The target is an iron-sulfur cluster assembly protein from Chloroflexota.

Target sequence: MVGIEIVLKAKPTLFSKPEIMIDEKRVYDALRTVYDPEFTMDIVELNMVKRVEIEGTRVIVDLVLTTPFCPMAPFIKLKVERAIRQAIPEVTEVVTHVLDEKWDPPDVLGPMEMVYPDFVNAQPLT

Starting minibinder: PEPPEEDVEELREELEILLDFLRIYAEKDPMYREMLEFFQELLKDLEELHPEEKKDVMEIIKSFKKFFSDPEEFRKIRERLAN

Computed backbone of the complex, before any changes:
């Protein structure tokens, strides 16, 4: 039936409404596919995602890292950007900021001395 | 935005060198193992990367090159992650 194919091609309003809005829920769903290798938990559950801001088709994500390991910042940025672009094709720009603040571990991890025995004493290099 | 897109073959060569380093450390460190597996998959469709993602790959490579040039810095971070 040729008409069905033509109708699908000619009428994008078949999506109920012409909307180029990126839903914050879709962004968080994408971020939940990004895992921290040490904790086997996603970065949202780990409280690494501090803010998601959406400006049309631009997505801004503020992150805090669990480690001072130098190559980790650009690595996690890459994973976040790919995850969002793969999950939300209408995104035109992903901006990730790694914040200069200390990670606040989630309560689900329990006391950090049980997980990272030295965490409570972790300091920047002197 | 950063202007020139890297030559895909040059990026491939740099990434293969990075993989060799990651393989050395991946046995003991799950973070290096995660990176190794991630970049092995990335190599399969390197030409299809978004320009911003190619920039991020190059930034990762630069970070590792800097890190390798200072063995004391590398050792300190590895010890903190291993414990």
């Amino acid at each position: 039936m040729v008409g069905i194919e033509i109708v699908l091609k000619a009428k994008p309003t078949l999506f109920s409404k012409p909307e180029i809005m990126i839903d914050e829920k879709r962004v968080y769903d994408a971020l939940r596919t990004v895992y921290d290798p040490e904790f086997t938990m996603d970065i949202v559950e780990l409280n690494m995602v501090k803010r998601v801001e959406i400006e049309g088709t631009r997505v801004i994500v503020d992150l805090v890292l669990t480690t001072p390991f130098c190559p980790m910042a650009p690595f996690i940025k890459l994973k976040v950007e790919r995850a969002i672009r793969q999950a939300i094709p209408e995104v035109t720009e992903v901006v990730t900021h790694v914040l200069d603040e200390k990670w606040d571990p989630p309560d689900v991890l329990g006391p950090m001395e049980m997980v990272y025995p030295d965490f409570v004493n972790a300091q920047p290099l002197t | 935005p950063e202007p020139p897109e890297e030559d895909v073959e040059e990026l491939r060569e740099e990434l293969e060198i990075l993989l060799d380093f990651l393989r050395i450390y991946a046995e003991k460190d799950p973070m290096y193992r995660e990176m190794l597996e991630f970049f092995q998959e990335l190599l399969k469709d390197l030409e299809e990367l978004h320009p911003e993602e190619k920039k991020d790959v190059m930034e990762i490579i630069k970070s590792f090159k800097k890190f390798f040039s200072d063995p004391e810095e590398f050792r300190k971070i590895r010890e903190r992650l291993a414990n």

Every structure and binding outcome described here is computed, not measured.

Can M31Y/H50E/E52P be regarded as beneficial for engaging the target? In the starting binder, Met31 rests against target Pro37, Phe69 and Met72, His50 lies on target Arg85, and Glu52 grazes target Glu81 and Arg85.

Prediction: No, it is detrimental, and the starting design remains the lead. Tyr31 keeps the methionine's partners, reaches target Thr67 and hydrogen-bonds to target Glu38. Glu50 and Pro52, however, make no lasting contact, and binder Glu53 loses its salt bridge to target Arg85. Losses around Arg85 may outweigh the tyrosine's gains, though the edits are not separated.

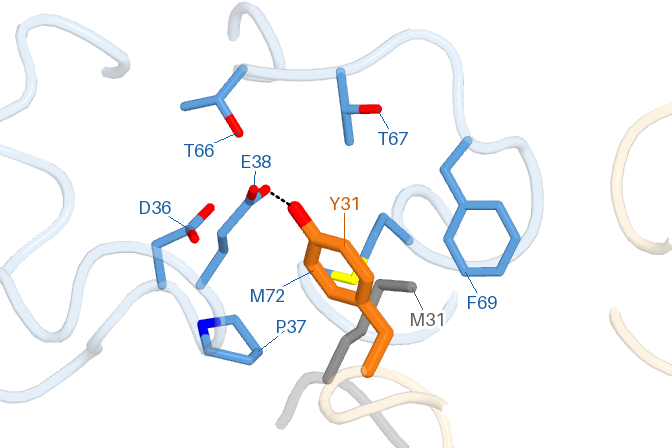
M31Y near target Pro37, Glu38, Phe69 and Met72, with the old side chain gray, the new one orange and target residues blue. Only one of the repeated predictions is pictured each time, with dashes for its possible hydrogen bonds; the description keeps to bonds found in a majority of the models.

Is the F39Y mutant predicted to be the better binder? Phe39, in the binder's second helix, sits against target Phe75 and Leu78.

Prediction: No, it is far worse. Tyr39 keeps Phe75 but loses Leu78, and binder Glu59 leaves target Pro74. The added hydroxyl probably suits this greasy patch poorly, since burying a polar group without a partner is costly.

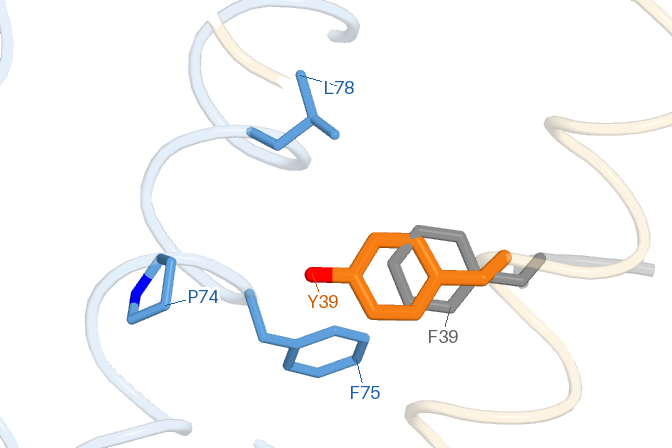
F39Y with target Pro74, Phe75 and Leu78.

How would you characterise the impact of P30L on the bound state? Binder Pro30, in the second helix, only brushes target Pro37.

Prediction: The bound state is essentially unaltered, so the edit is left out. Leu30 makes glancing contact with target Pro37 and Thr40, probably burying too little surface to matter.

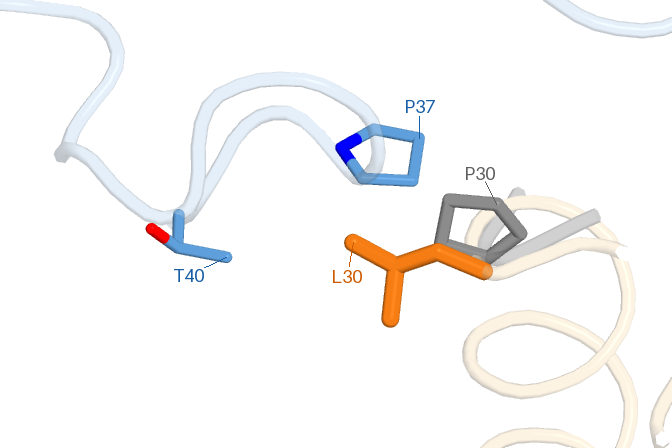
P30L with target Pro37 and Thr40.

Can the D56L mutant out-bind the current lead? Asp56, in the binder's third helix, touches target Leu78 and lies near the like-charged target Glu81.

Prediction: Yes, it can, and it becomes the current lead. Leu56 nestles against target Lys77, Leu78 and Glu81. The edit likely helps twice, removing a repulsion between acids and adding a nonpolar side chain that covers Leu78 and the carbon stems of its charged neighbours.

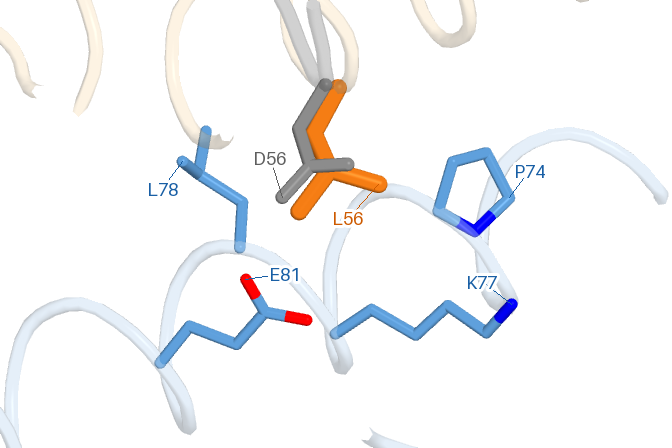
D56L with target Pro74, Lys77, Leu78 and Glu81.

Does L49K weaken or strengthen binding? Leu49, in the binder loop between the second and third helices, makes only light contact with target Arg82.

Prediction: It weakens binding greatly, and no reliable bound arrangement emerges. A positive charge near target Arg82 may be repelled, or the leucine may be needed to anchor the binder's own loop.

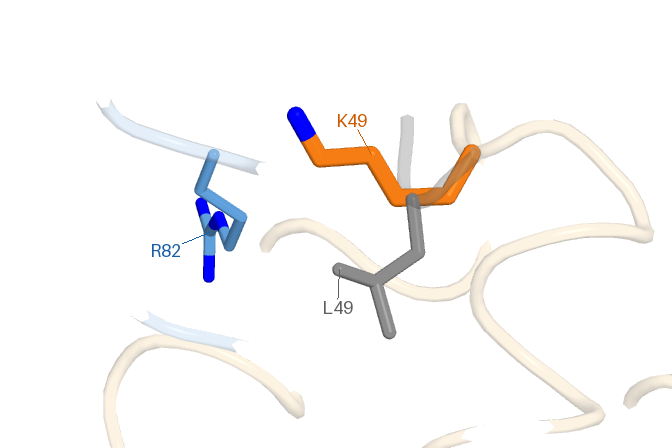
L49K with target Arg82.

What is the call on P30V/E34R/L42F: keep, cut or indifferent? Along the binder's second helix, Pro30 brushes target Pro37, Glu34 touches Pro37 and forms a salt bridge with target Lys79, and Leu42 leans on target Arg82.

Prediction: Cut; binding worsens sharply, and the mutant cannot be placed on the target with confidence. Arg34 would turn an attraction to Lys79 into repulsion, and Phe42 could crowd Arg82, but neither is tested alone.

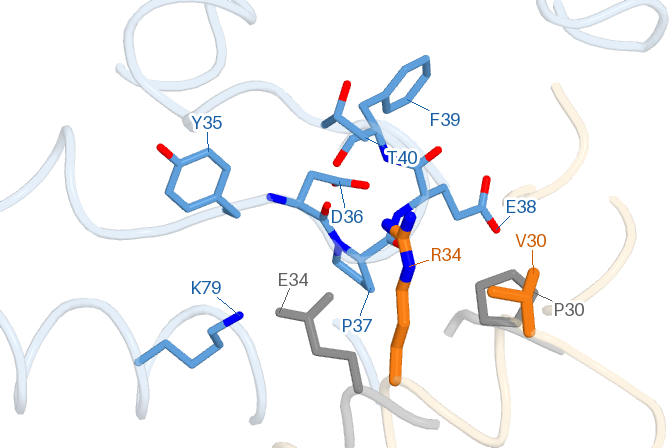
E34R and P30V, laid onto the earlier design's pose, with target Pro37, Thr40 and Lys79.

Is H50Q/L56H/E59I/I77V beneficial for engaging the target? Binder His50 lies on target Arg85, Leu56 on target Lys77, Leu78 and Glu81, Glu59 on target Pro74, and Ile77 on target Phe69.

Prediction: No, it is strongly detrimental. His56 hydrogen-bonds to Glu81 but gives up the leucine's packing, while Gln50 and Ile59 have no steady partner. Val77 still reaches Phe69, though binder Phe64 no longer does. One new hydrogen bond seems a poor trade for so much lost packing.

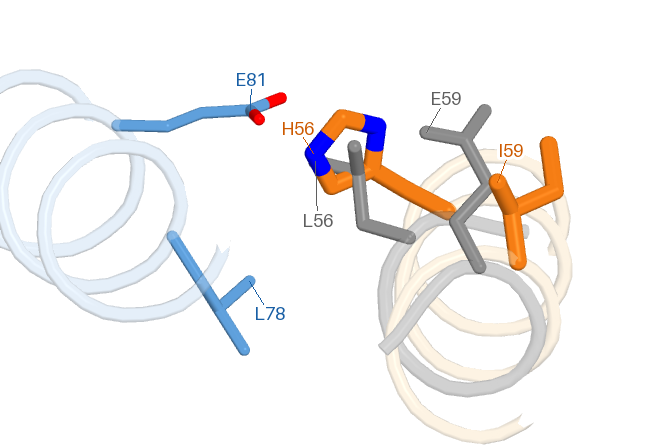
L56H and E59I with target Leu78 and Glu81, the old binder laid onto the new pose.

Is H50Q alone predicted to give the better binder? The histidine in the binder's loop rests on target Arg85.

Prediction: No, it is worse. Gln50 hardly reaches Arg85, binder Glu53 loses its salt bridge to that arginine, and binder Val57 comes off target Leu78. A flat ring probably lies against arginine better than a flexible amide does. This edit may therefore account for part of the previous mutant's decline.

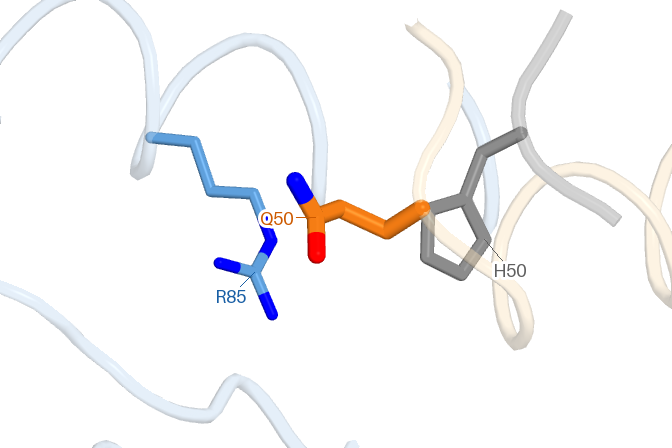
H50Q with target Arg85.

What does R80N do to the bound state? Binder Arg80, late in the third helix, has no persistent contact with the target.

Prediction: The bound state is about the same, and the edit is not kept. Asn80 also stays clear of the target, which likely explains the indifference.

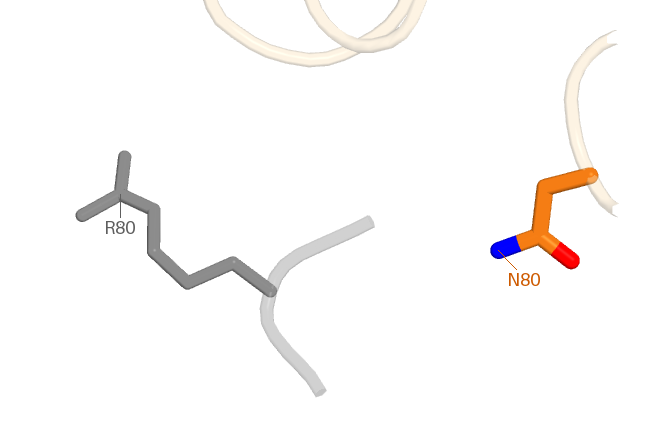
R80N, the old binder laid onto the new pose, with no target residue close enough to draw.

Can the Y32F mutant out-bind the current lead? Tyr32, in the binder's second helix, meets target Phe69.

Prediction: No, it ties, and the lead is unchanged. Phe32 holds the same contact, suggesting that the ring does the work and the hydroxyl is dispensable.

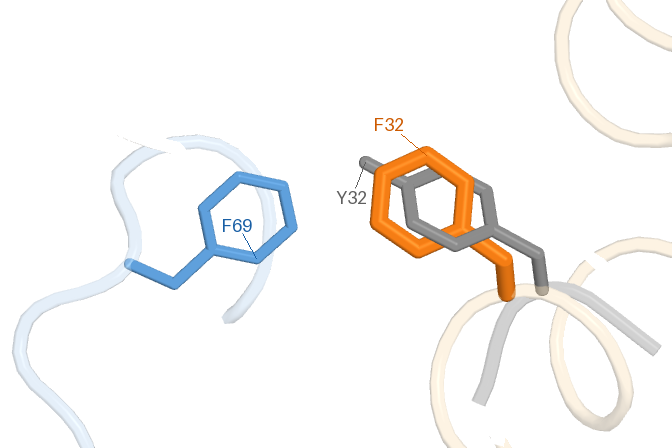
Y32F with target Phe69.

Does D45Y/L56M/E59D weaken or strengthen binding? Binder Asp45 grazes target Arg82, Leu56 covers target Lys77, Leu78 and Glu81, and Glu59 touches target Pro74.

Prediction: It weakens binding greatly. Met56 retains the leucine's partners, but Tyr45 and Asp59 make no stable contact. At target Arg85, binder His50 gains a hydrogen bond while binder Glu53 loses its salt bridge. Removing an acid near Arg82 may hurt, but these contacts do not fully explain so large a drop.

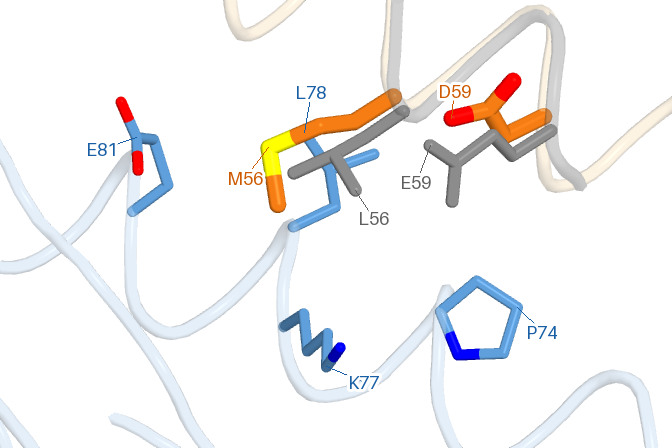
L56M and E59D with target Pro74, Lys77, Leu78 and Glu81.

Keep, cut or indifferent on E34G/I60V/S63D/L81I? Binder Glu34 touches target Pro37 and pairs with target Lys79, Ile60 sits on target Pro74, Phe75 and Leu78, and Ser63 meets target Pro71. Binder Leu81 has no regular partner on the target.

Prediction: Indifferent; binding is flat, and the lead stays. Gly34 gives up the salt bridge, Val60 lets go of Leu78, Asp63 adds contact with target Cys70, and Ile81 remains uninvolved. The Lys79 salt bridge appears dispensable, although gains and losses could be cancelling.

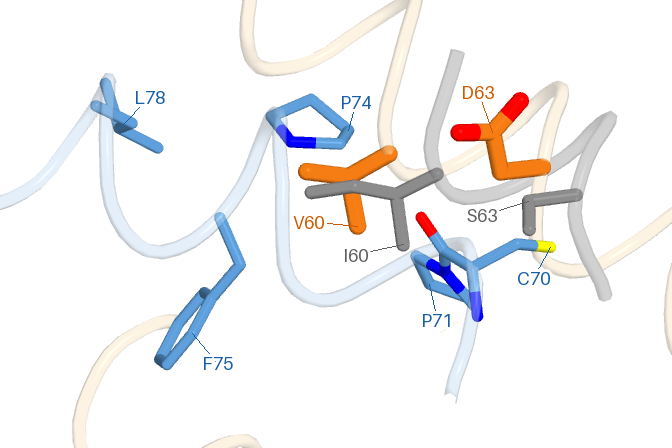
I60V and S63D with target Cys70, Pro71, Pro74, Phe75 and Leu78.

Can E34G/F38E/L42V/F64M be regarded as beneficial for engagement? Binder Glu34 meets target Pro37 and Lys79, Phe38 lies across target Phe75, Leu78 and Lys79, Leu42 leans on target Arg82, and Phe64 contacts target Phe69 and Pro71.

Prediction: No, it is detrimental. Glu38 forms a salt bridge with Arg82 but loses Leu78. Gly34 and Val42 make only faint contacts, Met64 keeps the old partners, and binder Asp29 ends up near the like-charged target Glu38. Replacing a central aromatic ring with a charge is a plausible cause, though it is not isolated.

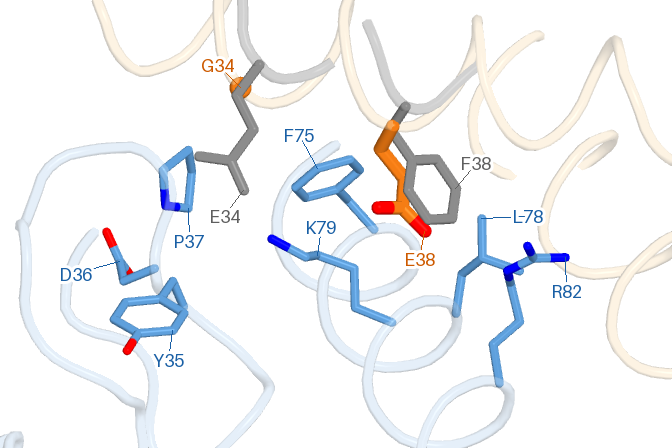
F38E and E34G with target Pro37, Phe75, Leu78, Lys79 and Arg82.

Is the E34K/L42R/L56M/S63V mutant predicted to be the better binder? Binder Glu34 pairs with target Lys79, Leu42 rests on target Arg82, Leu56 covers target Lys77, Leu78 and Glu81, and Ser63 meets target Pro71.

Prediction: No, it is far worse, with no dependable model of the complex. Lys34 and Arg42 would face Lys79 and Arg82, so repulsion is a reasonable suspect. It would fit the earlier results with mutants containing E34R or L49K.

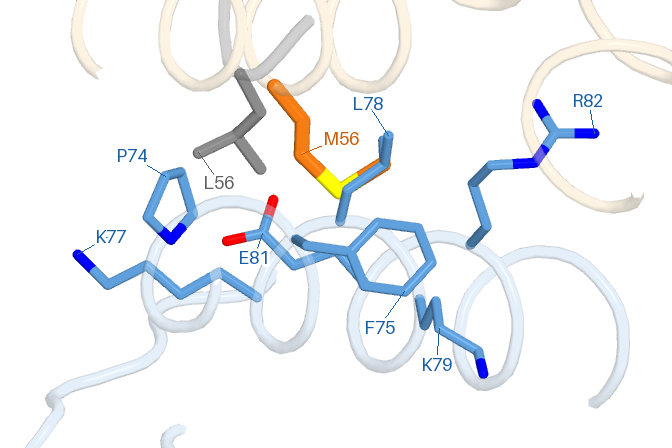
L56M, laid onto the earlier design's pose, with target Lys77, Leu78 and Glu81.

How would you characterise the impact of P30K/I60V/P71R on the bound state? Binder Pro30 brushes target Pro37, Ile60 sits on target Pro74, Phe75 and Leu78, and the binder's own Pro71 has no steady target contact.

Prediction: The bound state is stabilised, and this mutant becomes the current lead. Lys30 skims the target loop from Pro37 to Thr40, Val60 keeps Pro74 and Phe75, and Arg71 finds no lasting partner. Binder Ser63 gains a hydrogen bond to the backbone of target Cys70, and binder His50 gains one to target Arg85 as binder Glu53 loses its salt bridge there. Lysine may suit the acidic target Glu38, and replacing prolines may ease the helices, but no single edit can be credited.

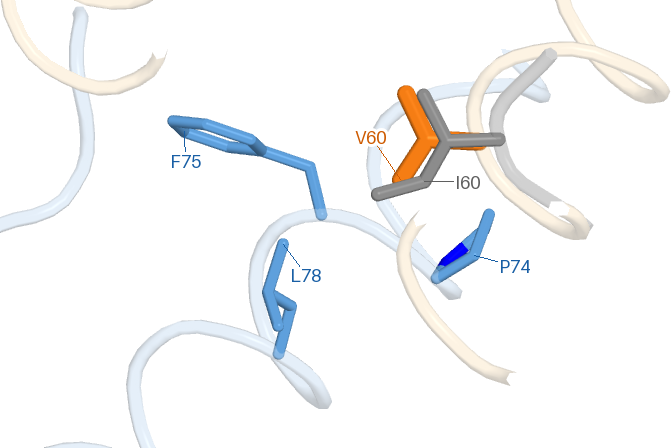
I60V with target Pro74, Phe75 and Leu78.

Can the F38Y mutant out-bind the current lead? Binder Phe38 now spans target Phe75, Leu78, Lys79 and Arg82.

Prediction: No, it ties, and the edit is set aside. Tyr38 preserves that packing and hydrogen-bonds to Arg82, while binder Glu53 loses its salt bridge to the same arginine. One polar interaction seems simply to replace another.

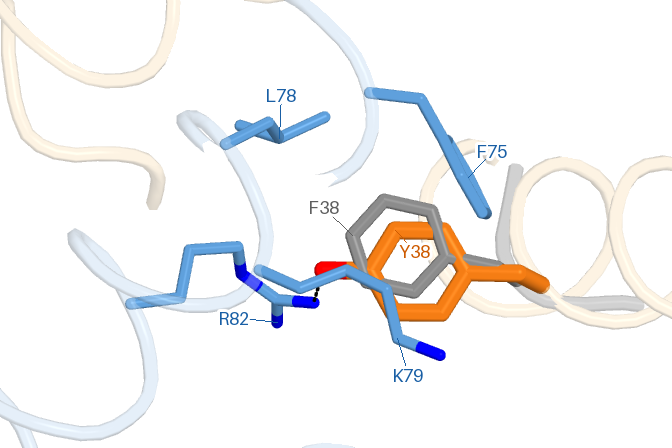
F38Y with target Phe75, Leu78, Lys79 and Arg82.

Does Y32F/F38Y/F39L/L42V weaken or strengthen binding? In the current lead, Tyr32 only grazes target Phe69, Phe38 spans target Phe75, Leu78, Lys79 and Arg82, Phe39 sits on Phe75 and Leu78, and Leu42 leans on Arg82.

Prediction: It strengthens binding, and all four edits are kept. Phe32 settles against target Phe69 and Phe119, and binder Tyr25 also reaches Phe119. Tyr38 hydrogen-bonds to Arg82, Val42 stays against it, and binder Asp45 replaces Glu53 as its salt-bridge partner. Leu39 holds only Phe75, so losing Leu78 is unlikely to explain the F39Y result by itself. Y32F and F38Y each tied alone, which suggests the gain comes from the smaller residues at 39 and 42 or from the combination.

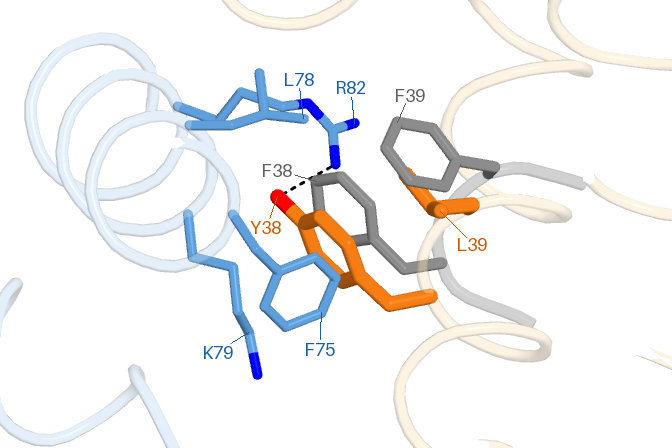
F38Y and F39L with target Phe75, Leu78, Lys79 and Arg82.

This mutant is the best design overall. It carries P30K/Y32F/F38Y/F39L/L42V/D56L/I60V/P71R, has a confidently modelled interface, and is predicted to bind far better than the starting design.

Final sequence: PEPPEEDVEELREELEILLDFLRIYAEKDKMFREMLEYLQEVLKDLEELHPEEKKLVMEVIKSFKKFFSDREEFRKIRERLAN

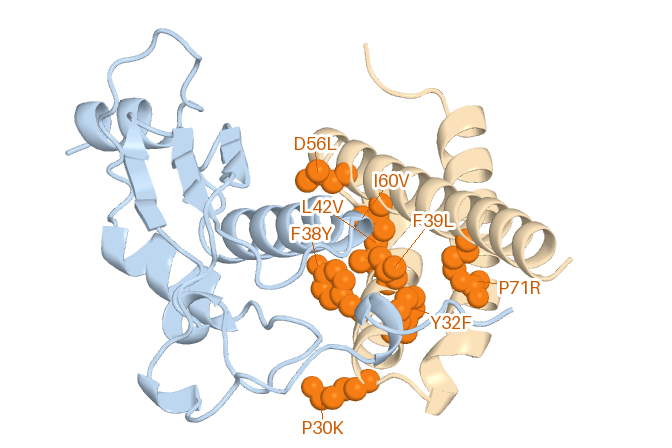
The final complex, with the target pale blue, the binder pale orange and side chains that differ from the start as orange spheres.

The predictions favor a binder that covers the target's nonpolar stretch of Phe69, Pro71, Pro74, Phe75 and Leu78. Binder Met31, Phe32, Met35, Phe64 and Phe67 surround Phe69, while Leu39 and Val60 meet Phe75. Position 38 appears to want an aromatic ring, either phenylalanine or tyrosine, and position 39 a side chain without a polar group. Leucine in place of aspartate at 56 is the only edit predicted to help on its own.

Around that core, the models favor histidine at binder position 50 against target Arg85, with leucine at 49, a modest aliphatic residue at 42 and an acid at 45 around target Arg82. In the final model, binder Lys30 and Ser63 hydrogen-bond to the backbone of target Glu38 and Cys70, respectively.

The predictions argue against tyrosine at binder position 39, an acid at 56 beside target Glu81, and lysine at 49. Positive charges at 34 and 42, facing target Lys79 and Arg82, also look unfavorable, though they appear only alongside other edits. A new hydrogen bond or salt bridge should not be expected to make up for lost packing.